Reading mutations in a nanobody designed against NrdR

The target is the transcriptional repressor NrdR, possibly just one domain of it: MKKKLRRGMLKALEKRPVNSDDIEMSISHIKSQLRATGEREVSASMVGNLVMEALKKLDKVAYIRFASVYRSFEDIREFGEEIAKLQD

The starting nanobody, numbered sequentially like the target, is: QVQLVESGGGLVQPGGSLRLSCAASGFSILTALMTWVRQAPGKGPEWIADILGGIITYRDDSTKGRFTISRDNAKNTLYLQMTSLKPEDTALYYCTAERLLGRPYRGGPEYRGPGTQVTVSS

Computed backbone of the complex, before any changes:
Amino acid sequence: MKKKLRRGMLKALEKRPVNSDDIEMSISHIKSQLRATGEREVSASMVGNLVMEALKKLDKVAYIRFASVYRSFEDIREFGEEIAKLQD
Amino acid sequence: QVQLVESGGGLVQPGGSLRLSCAASGFSILTALMTWVRQAPGKGPEWIADILGGIITYRDDSTKGRFTISRDNAKNTLYLQMTSLKPEDTALYYCTAERLLGRPYRGGPEYRGPGTQVTVSS
Repeated sequence: MKKKLRRGMLKALEKRPVNSDDIEMSISHIKSQLRATGEREVSASMVGNLVMEALKKLDKVAYIRFASVYRSFEDIREFGEEIAKLQD
Repeated sequence: QVQLVESGGGLVQPGGSLRLSCAASGFSILTALMTWVRQAPGKGPEWIADILGGIITYRDDSTKGRFTISRDNAKNTLYLQMTSLKPEDTALYYCTAERLLGRPYRGGPEYRGPGTQVTVSS
């Protein structure tokens, strides 16, 4: 789980202008949030949602890259709505 | 078939301006991360700017403020407006596309155009 979290975030942030300290702080924050749930097993969707929240703050393009894997934007309207949310 | 074709390059004097175009076919630029990249002989690629929908990122401090990325949705064309050109801007300029609608991210740009040469010289 922890290796997949880091790998997924770094993949989405590939070639994006985000420094490594901010990335590591975000990973640490997600791990803390997961521990705070008190659950022995956390779902992939819970981890994915926390990663998407972190990426939205770090880099909006990385957020869309990650979301494209987890939510599969199939509709140009859905895609446009997601982009519009990031621009507020 | 996905195709990117750049145009608008050429020889220009220092202080001059150029507008580069990247005409896309086979996909909508609104649903792709579109990037302008330049590469001078003997140097690595330099990422200038990218655009995804209405989200614009300028990635290169040396061109920030002088180069502007934009698009024309009706023509499905990406632009790079360059001003205050310097000899150091001499490079091959090309666009890349990373399609995101209906396609999961796979680690980098899927397609790159052949590029258009910009030469800034007296």

All structures here, and all verdicts on stronger, weaker or unchanged binding, come from computation rather than measurement.

What happens when the binder takes R59L in its CDR2 loop and G107I in CDR3? Predicted affinity falls sharply, and the variant cannot be placed reliably on the target. Leucine cannot make binder R59's hydrogen bond to the backbone of target K15, and isoleucine may crowd target K11 and E14, which the glycine only grazes.

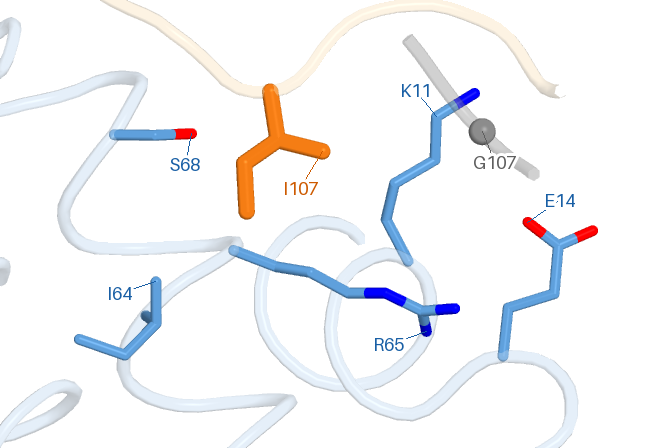
G107I overlaid on the earlier pose, with the old residue gray, the new one orange, and target residues including K11 and E14 blue. Here and below, any dashes link polar atoms that lie close in one sampled model; the description keeps to bonds found in a majority of the models.

How about T31N in CDR1 with T57F in CDR2? This pair is predicted to weaken binding greatly, leaving no trustworthy pose. Binder T31 rests against target I76 and F79, a greasy surface that may suit asparagine poorly. Phenylalanine, meanwhile, lacks the hydroxyl of binder T57, which hydrogen-bonds to target R16.

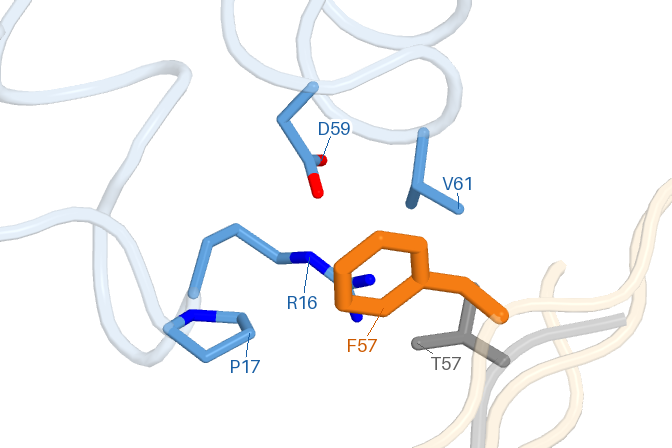
T57F beside target R16, P17, D59 and V61.

What do L100I and R106I, both in CDR3, do? Predicted affinity rises, making this variant the running best. Binder I100 keeps the leucine's contact with target F79, while position 106 gives up a faint touch on target K11. Removing a positive charge near that lysine may help, but hydrogen bonds to target F73 and E14 also disappear, so the contacts offer no clear explanation.

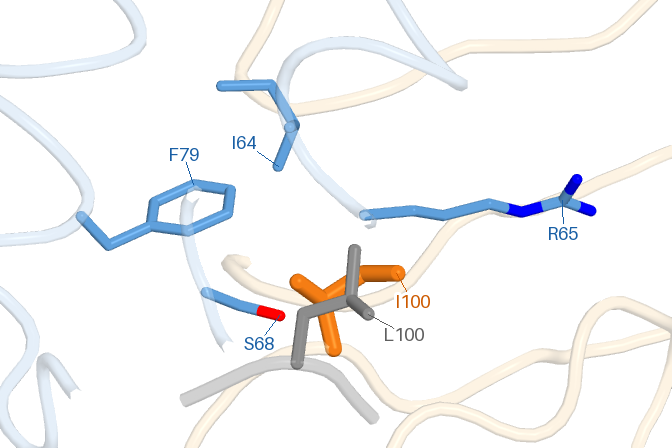
L100I with target I64, R65, S68 and F79.

With those carried forward, how do L52F in CDR2 and L101F in CDR3 fare? Predicted affinity drops steeply. Binder position 52 trades target V61 for I83, and position 101 reaches target F79 but loses F73 and E74. Rigid rings may fit these surfaces less well than leucines.

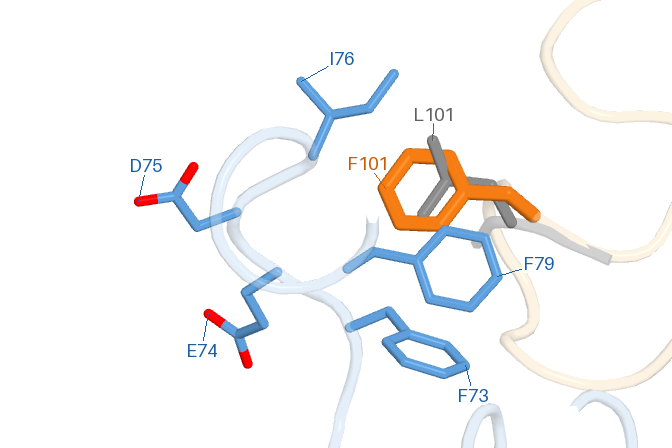
L101F with target F73, E74, D75, I76 and F79.

What follows from L33D in CDR1 and I100M in CDR3? Binding is predicted to be far weaker, and the pose is uncertain. Binder L33 and I100 lie against target V61 and F79, respectively. Burying a charged aspartate beside valine is probably costly, though the methionine may contribute too.

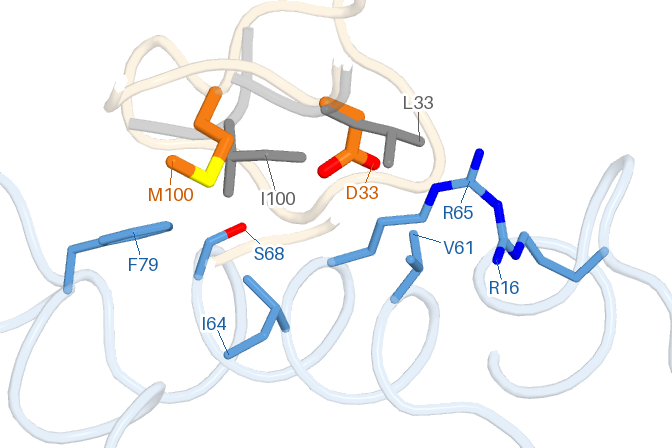
I100M and L33D overlaid on the earlier pose, near target V61 and F79.

Does pairing T57E in CDR2 with G107W in CDR3 change anything? Predicted affinity falls a long way, with no dependable pose. In the running best, binder T57 touches target V61 and bonds through its backbone to target R16, while binder G107 skims target K11, E14 and K15. The larger replacements may lack room.

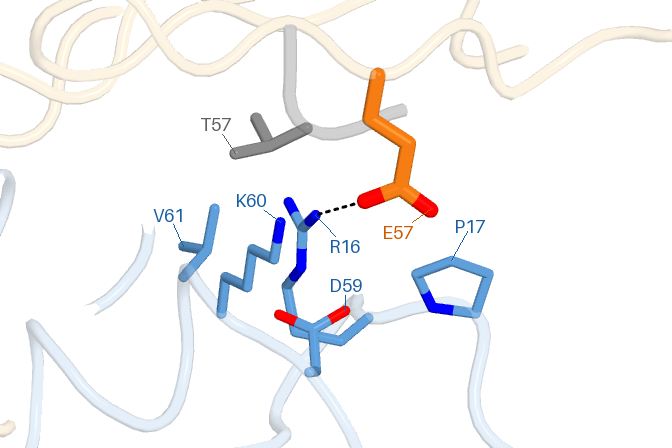
T57E near target R16, D59, K60 and V61.

What if CDR2 receives D50Y and I55Y? The tyrosines are predicted to weaken binding severely, and no reliable complex emerges. Binder D50 forms a salt bridge with target R16, which neutral tyrosine cannot replace. The other ring must fit where binder I55 meets target I83, L86 and Q87.

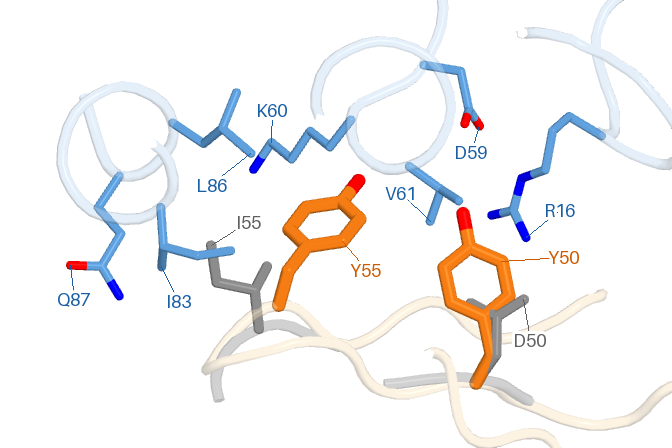
I55Y and D50Y overlaid on the earlier pose, near target R16, I83 and L86.

How does the binder respond to G53L in CDR2 and E98L in CDR3? Its predicted affinity is much lower and its placement unclear. Binder E98 pairs with the positive charge of target R65, as leucine cannot. Binder G53 just brushes target F79 and I83, where an added side chain might clash.

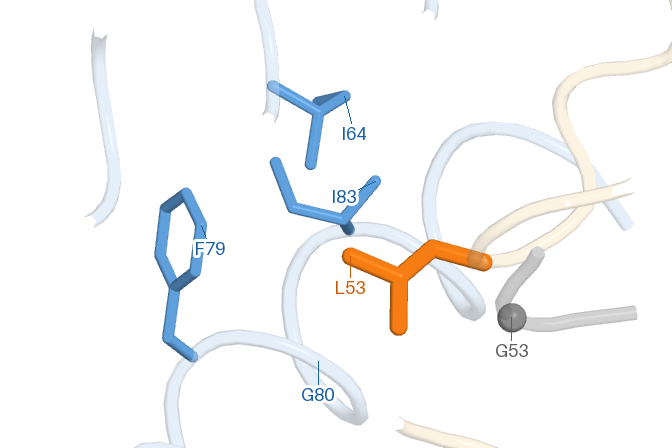
G53L beside target I64, F79, G80 and I83.

What comes of L52F with I55W, both in CDR2? Predicted affinity plunges, and there is no credible pose to inspect. Binder L52 nestles against target V61, I64 and F79, with binder I55 nearby on target I83 and L86. Enlarging both may overfill this helical surface.

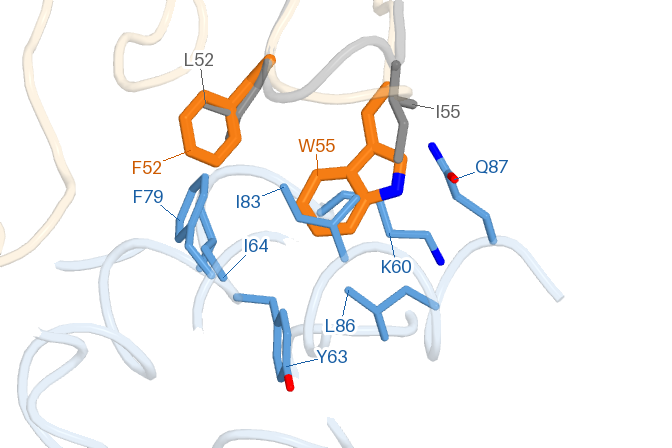
I55W and L52F with target I64, F79, I83 and L86.

And if L52F is joined by Y58M in the same loop? This trial also brings a large fall in predicted affinity. Binder F52 gains target I83 but loses V61 and F79, while methionine gives up the tyrosine's contact with target P17. Either loss of packing could matter.

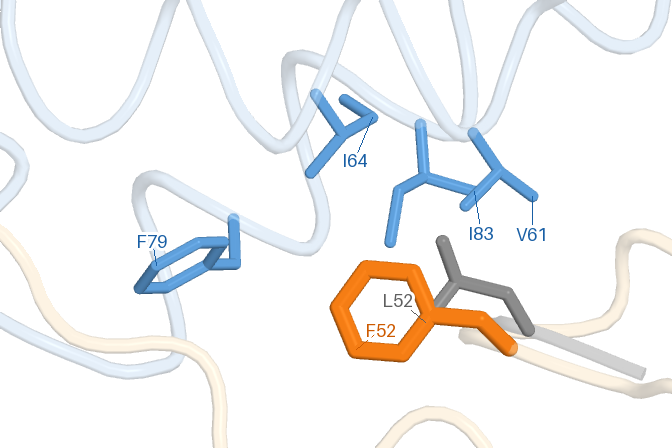
L52F among target V61, I64, F79 and I83.

What is the effect of L30V in CDR1 and T57V in CDR2? Together they are predicted to weaken binding greatly. Binder V30 still reaches target I76. Binder V57 sits against target K60 and V61, but the backbone hydrogen bond to target R16 is gone. Valine resembles threonine in shape, so polarity may matter here, although the trial does not isolate it.

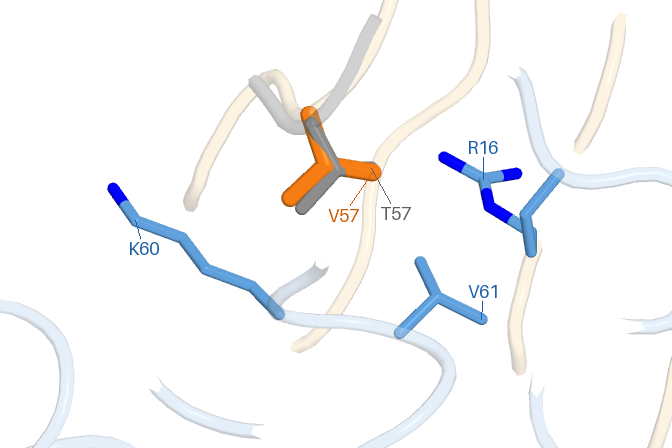
T57V with target R16, K60 and V61.

Where do T31M in CDR1 and L52F in CDR2 lead? Predicted affinity ends up far below the running best. Binder position 31 loses target I76, and position 52 again loses target V61. L52F fares poorly with each of these partners, suggesting that leucine fits better, though the mutation is never tested alone.

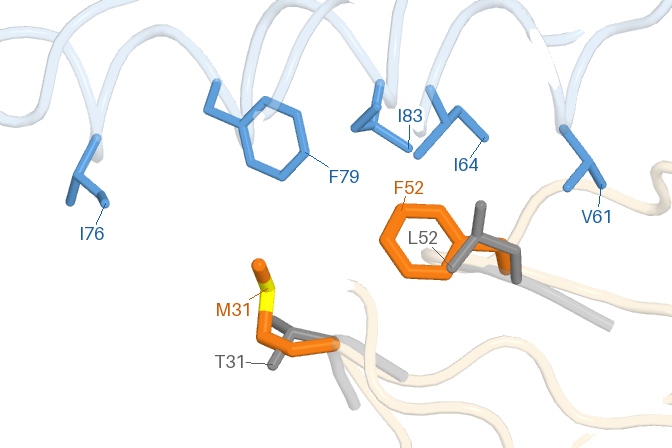
L52F and T31M near target V61, I76 and F79.

What about L30I in CDR1 with Y105L in CDR3? Predicted affinity holds about level, and neither mutation is kept. Binder I30 preserves the contact with target I76. Position 105 surrenders its packing against target K11 and R65 and its hydrogen bond to the latter, which suggests that some visible contacts contribute little.

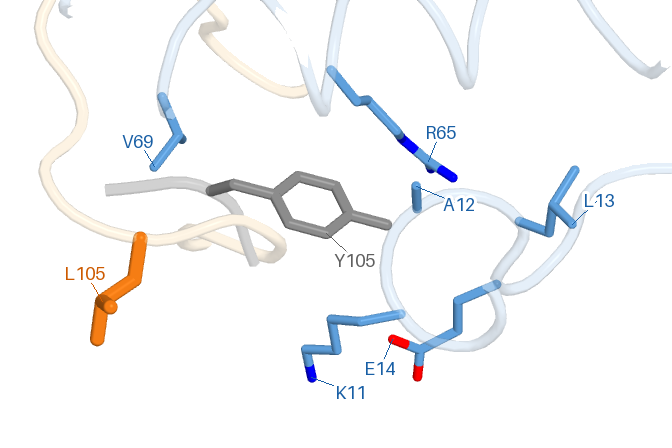
Y105L near target K11, R65 and V69.

How do I100S and P109Q in CDR3 compare with the running best? They are predicted to weaken binding substantially. The small, polar serine loses isoleucine's contact with target F79, while binder position 109 has no lasting contact before or after. Lost hydrophobic packing is the likelier cause.

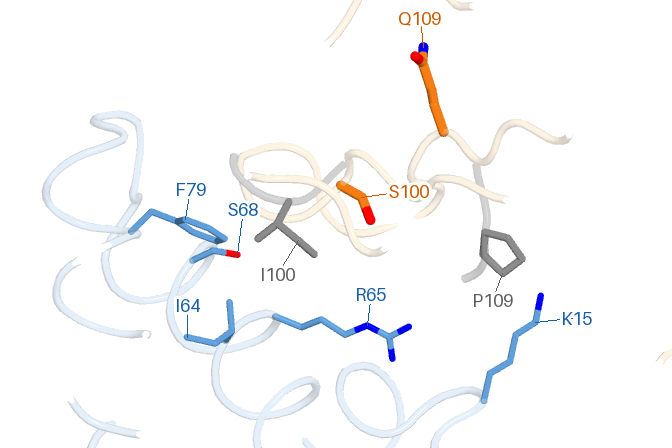
I100S and P109Q with target K15, I64, R65 and F79.

What happens with R99I and P109D, also in CDR3? Predicted affinity rises, and both join the running best. Neither position holds on to the target before or after, so any effect appears indirect. Elsewhere, binder L52 gains target I83 and binder I100 gains target R65, while binder T31 loses target F79. A reshaped loop, or less positive charge facing a basic surface, might explain the gain.

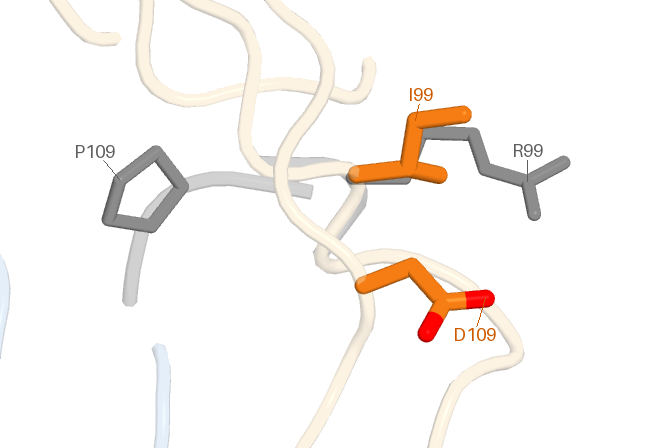
P109D and R99I, with the old binder overlaid on the new pose and no target residue close enough to draw.

On that background, what do L30F in CDR1 and Y105F in CDR3 bring? Predicted binding is essentially unchanged, so the running best stands. Binder F30 extends from target I76 to F79 and G80, while position 105 lets go of target K11, A12 and R65. The effects may cancel, or both may be small.

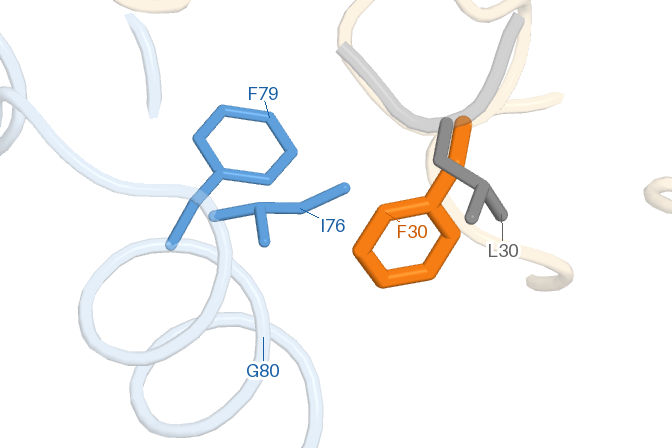
L30F beside target I76, F79 and G80.

What results from P104I and I106L in CDR3? They are predicted to strengthen binding, and both are carried forward. Binder position 104 still only grazes target V69. Position 106, however, goes from brushing target K11 to lying against G8, K11, R65, F66 and V69. Leucine branches farther from the backbone than isoleucine and may fit this patch better, although its partner could share the credit.

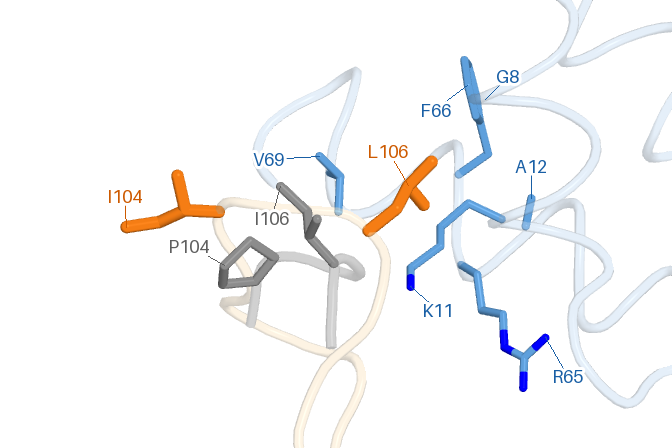
I106L and P104I with target G8, K11, R65, F66 and V69.

How do R59I in CDR2 and I100F in CDR3 turn out? Predicted affinity falls heavily. Binder position 59 loses its hydrogen bond to the backbone of target K15. Binder F100 still covers target I64, R65 and F79, but touches S68 without the earlier backbone hydrogen bond. Extra hydrophobic bulk apparently does not make up for these polar links.

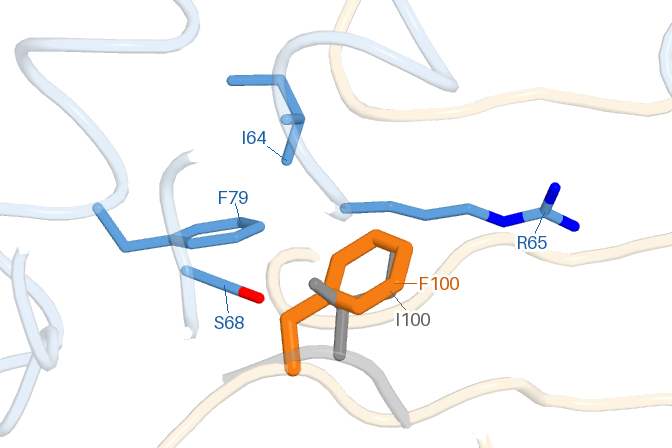
I100F with target I64, R65, S68 and F79.

What if CDR3 takes L101G and L106R? Binding is predicted to weaken sharply. Glycine abandons the leucine's contacts with target F73 through I76 and F79, and arginine fails to settle on the patch around target K11 and R65, perhaps repelled by their like charges.

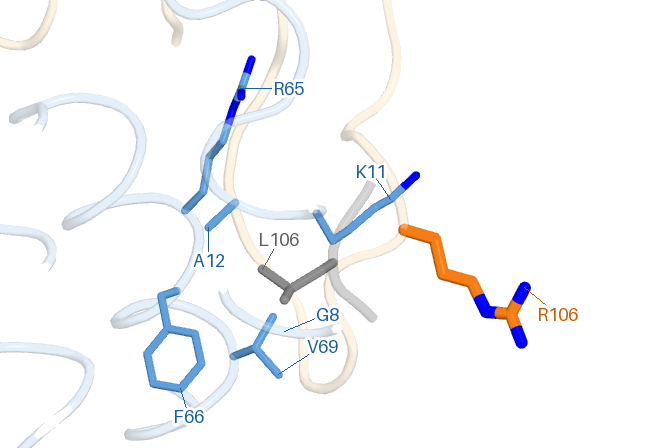
L106R near target K11, R65, F66 and V69.

The best design overall carries R99I, L100I, P104I, R106L and P109D. Its modelled interface is confident, and its predicted affinity is far above that of the start.

Its sequence is: QVQLVESGGGLVQPGGSLRLSCAASGFSILTALMTWVRQAPGKGPEWIADILGGIITYRDDSTKGRFTISRDNAKNTLYLQMTSLKPEDTALYYCTAEIILGRIYLGGDEYRGPGTQVTVSS

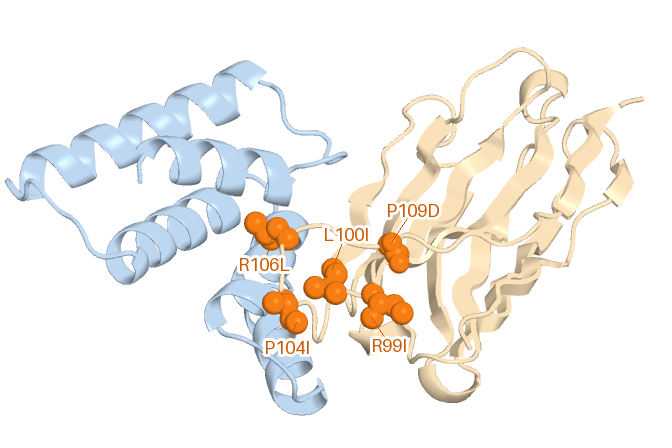
The final complex, with the target pale blue, the binder pale orange and side chains that differ from the start as orange spheres.

Against this target, the predictions favor medium-sized aliphatic side chains over the helices. Binder L33 and L52 cover target V61, binder L52, I100 and L101 surround target F79, and binder I55 meets target I83 and L86. Binder L30 and T31 rest on target I76, while binder L106 occupies the patch between target K11 and V69.

They also favor keeping the polar partners: acidic binder D50 and E98 for target R16 and R65, and hydrogen-bonding binder T57 and R59 for target R16 and the K15 backbone. Less positive charge in CDR3 may help, and binder positions 30 and 105 appear fairly tolerant.

Because the mutations come in pairs, advice on single positions remains an inference. In the binder, the predictions argue against aromatic rings at 52, 55, 100 and 101, bulk in place of G53 or G107, and tiny or charged residues where a leucine or isoleucine carries the contact.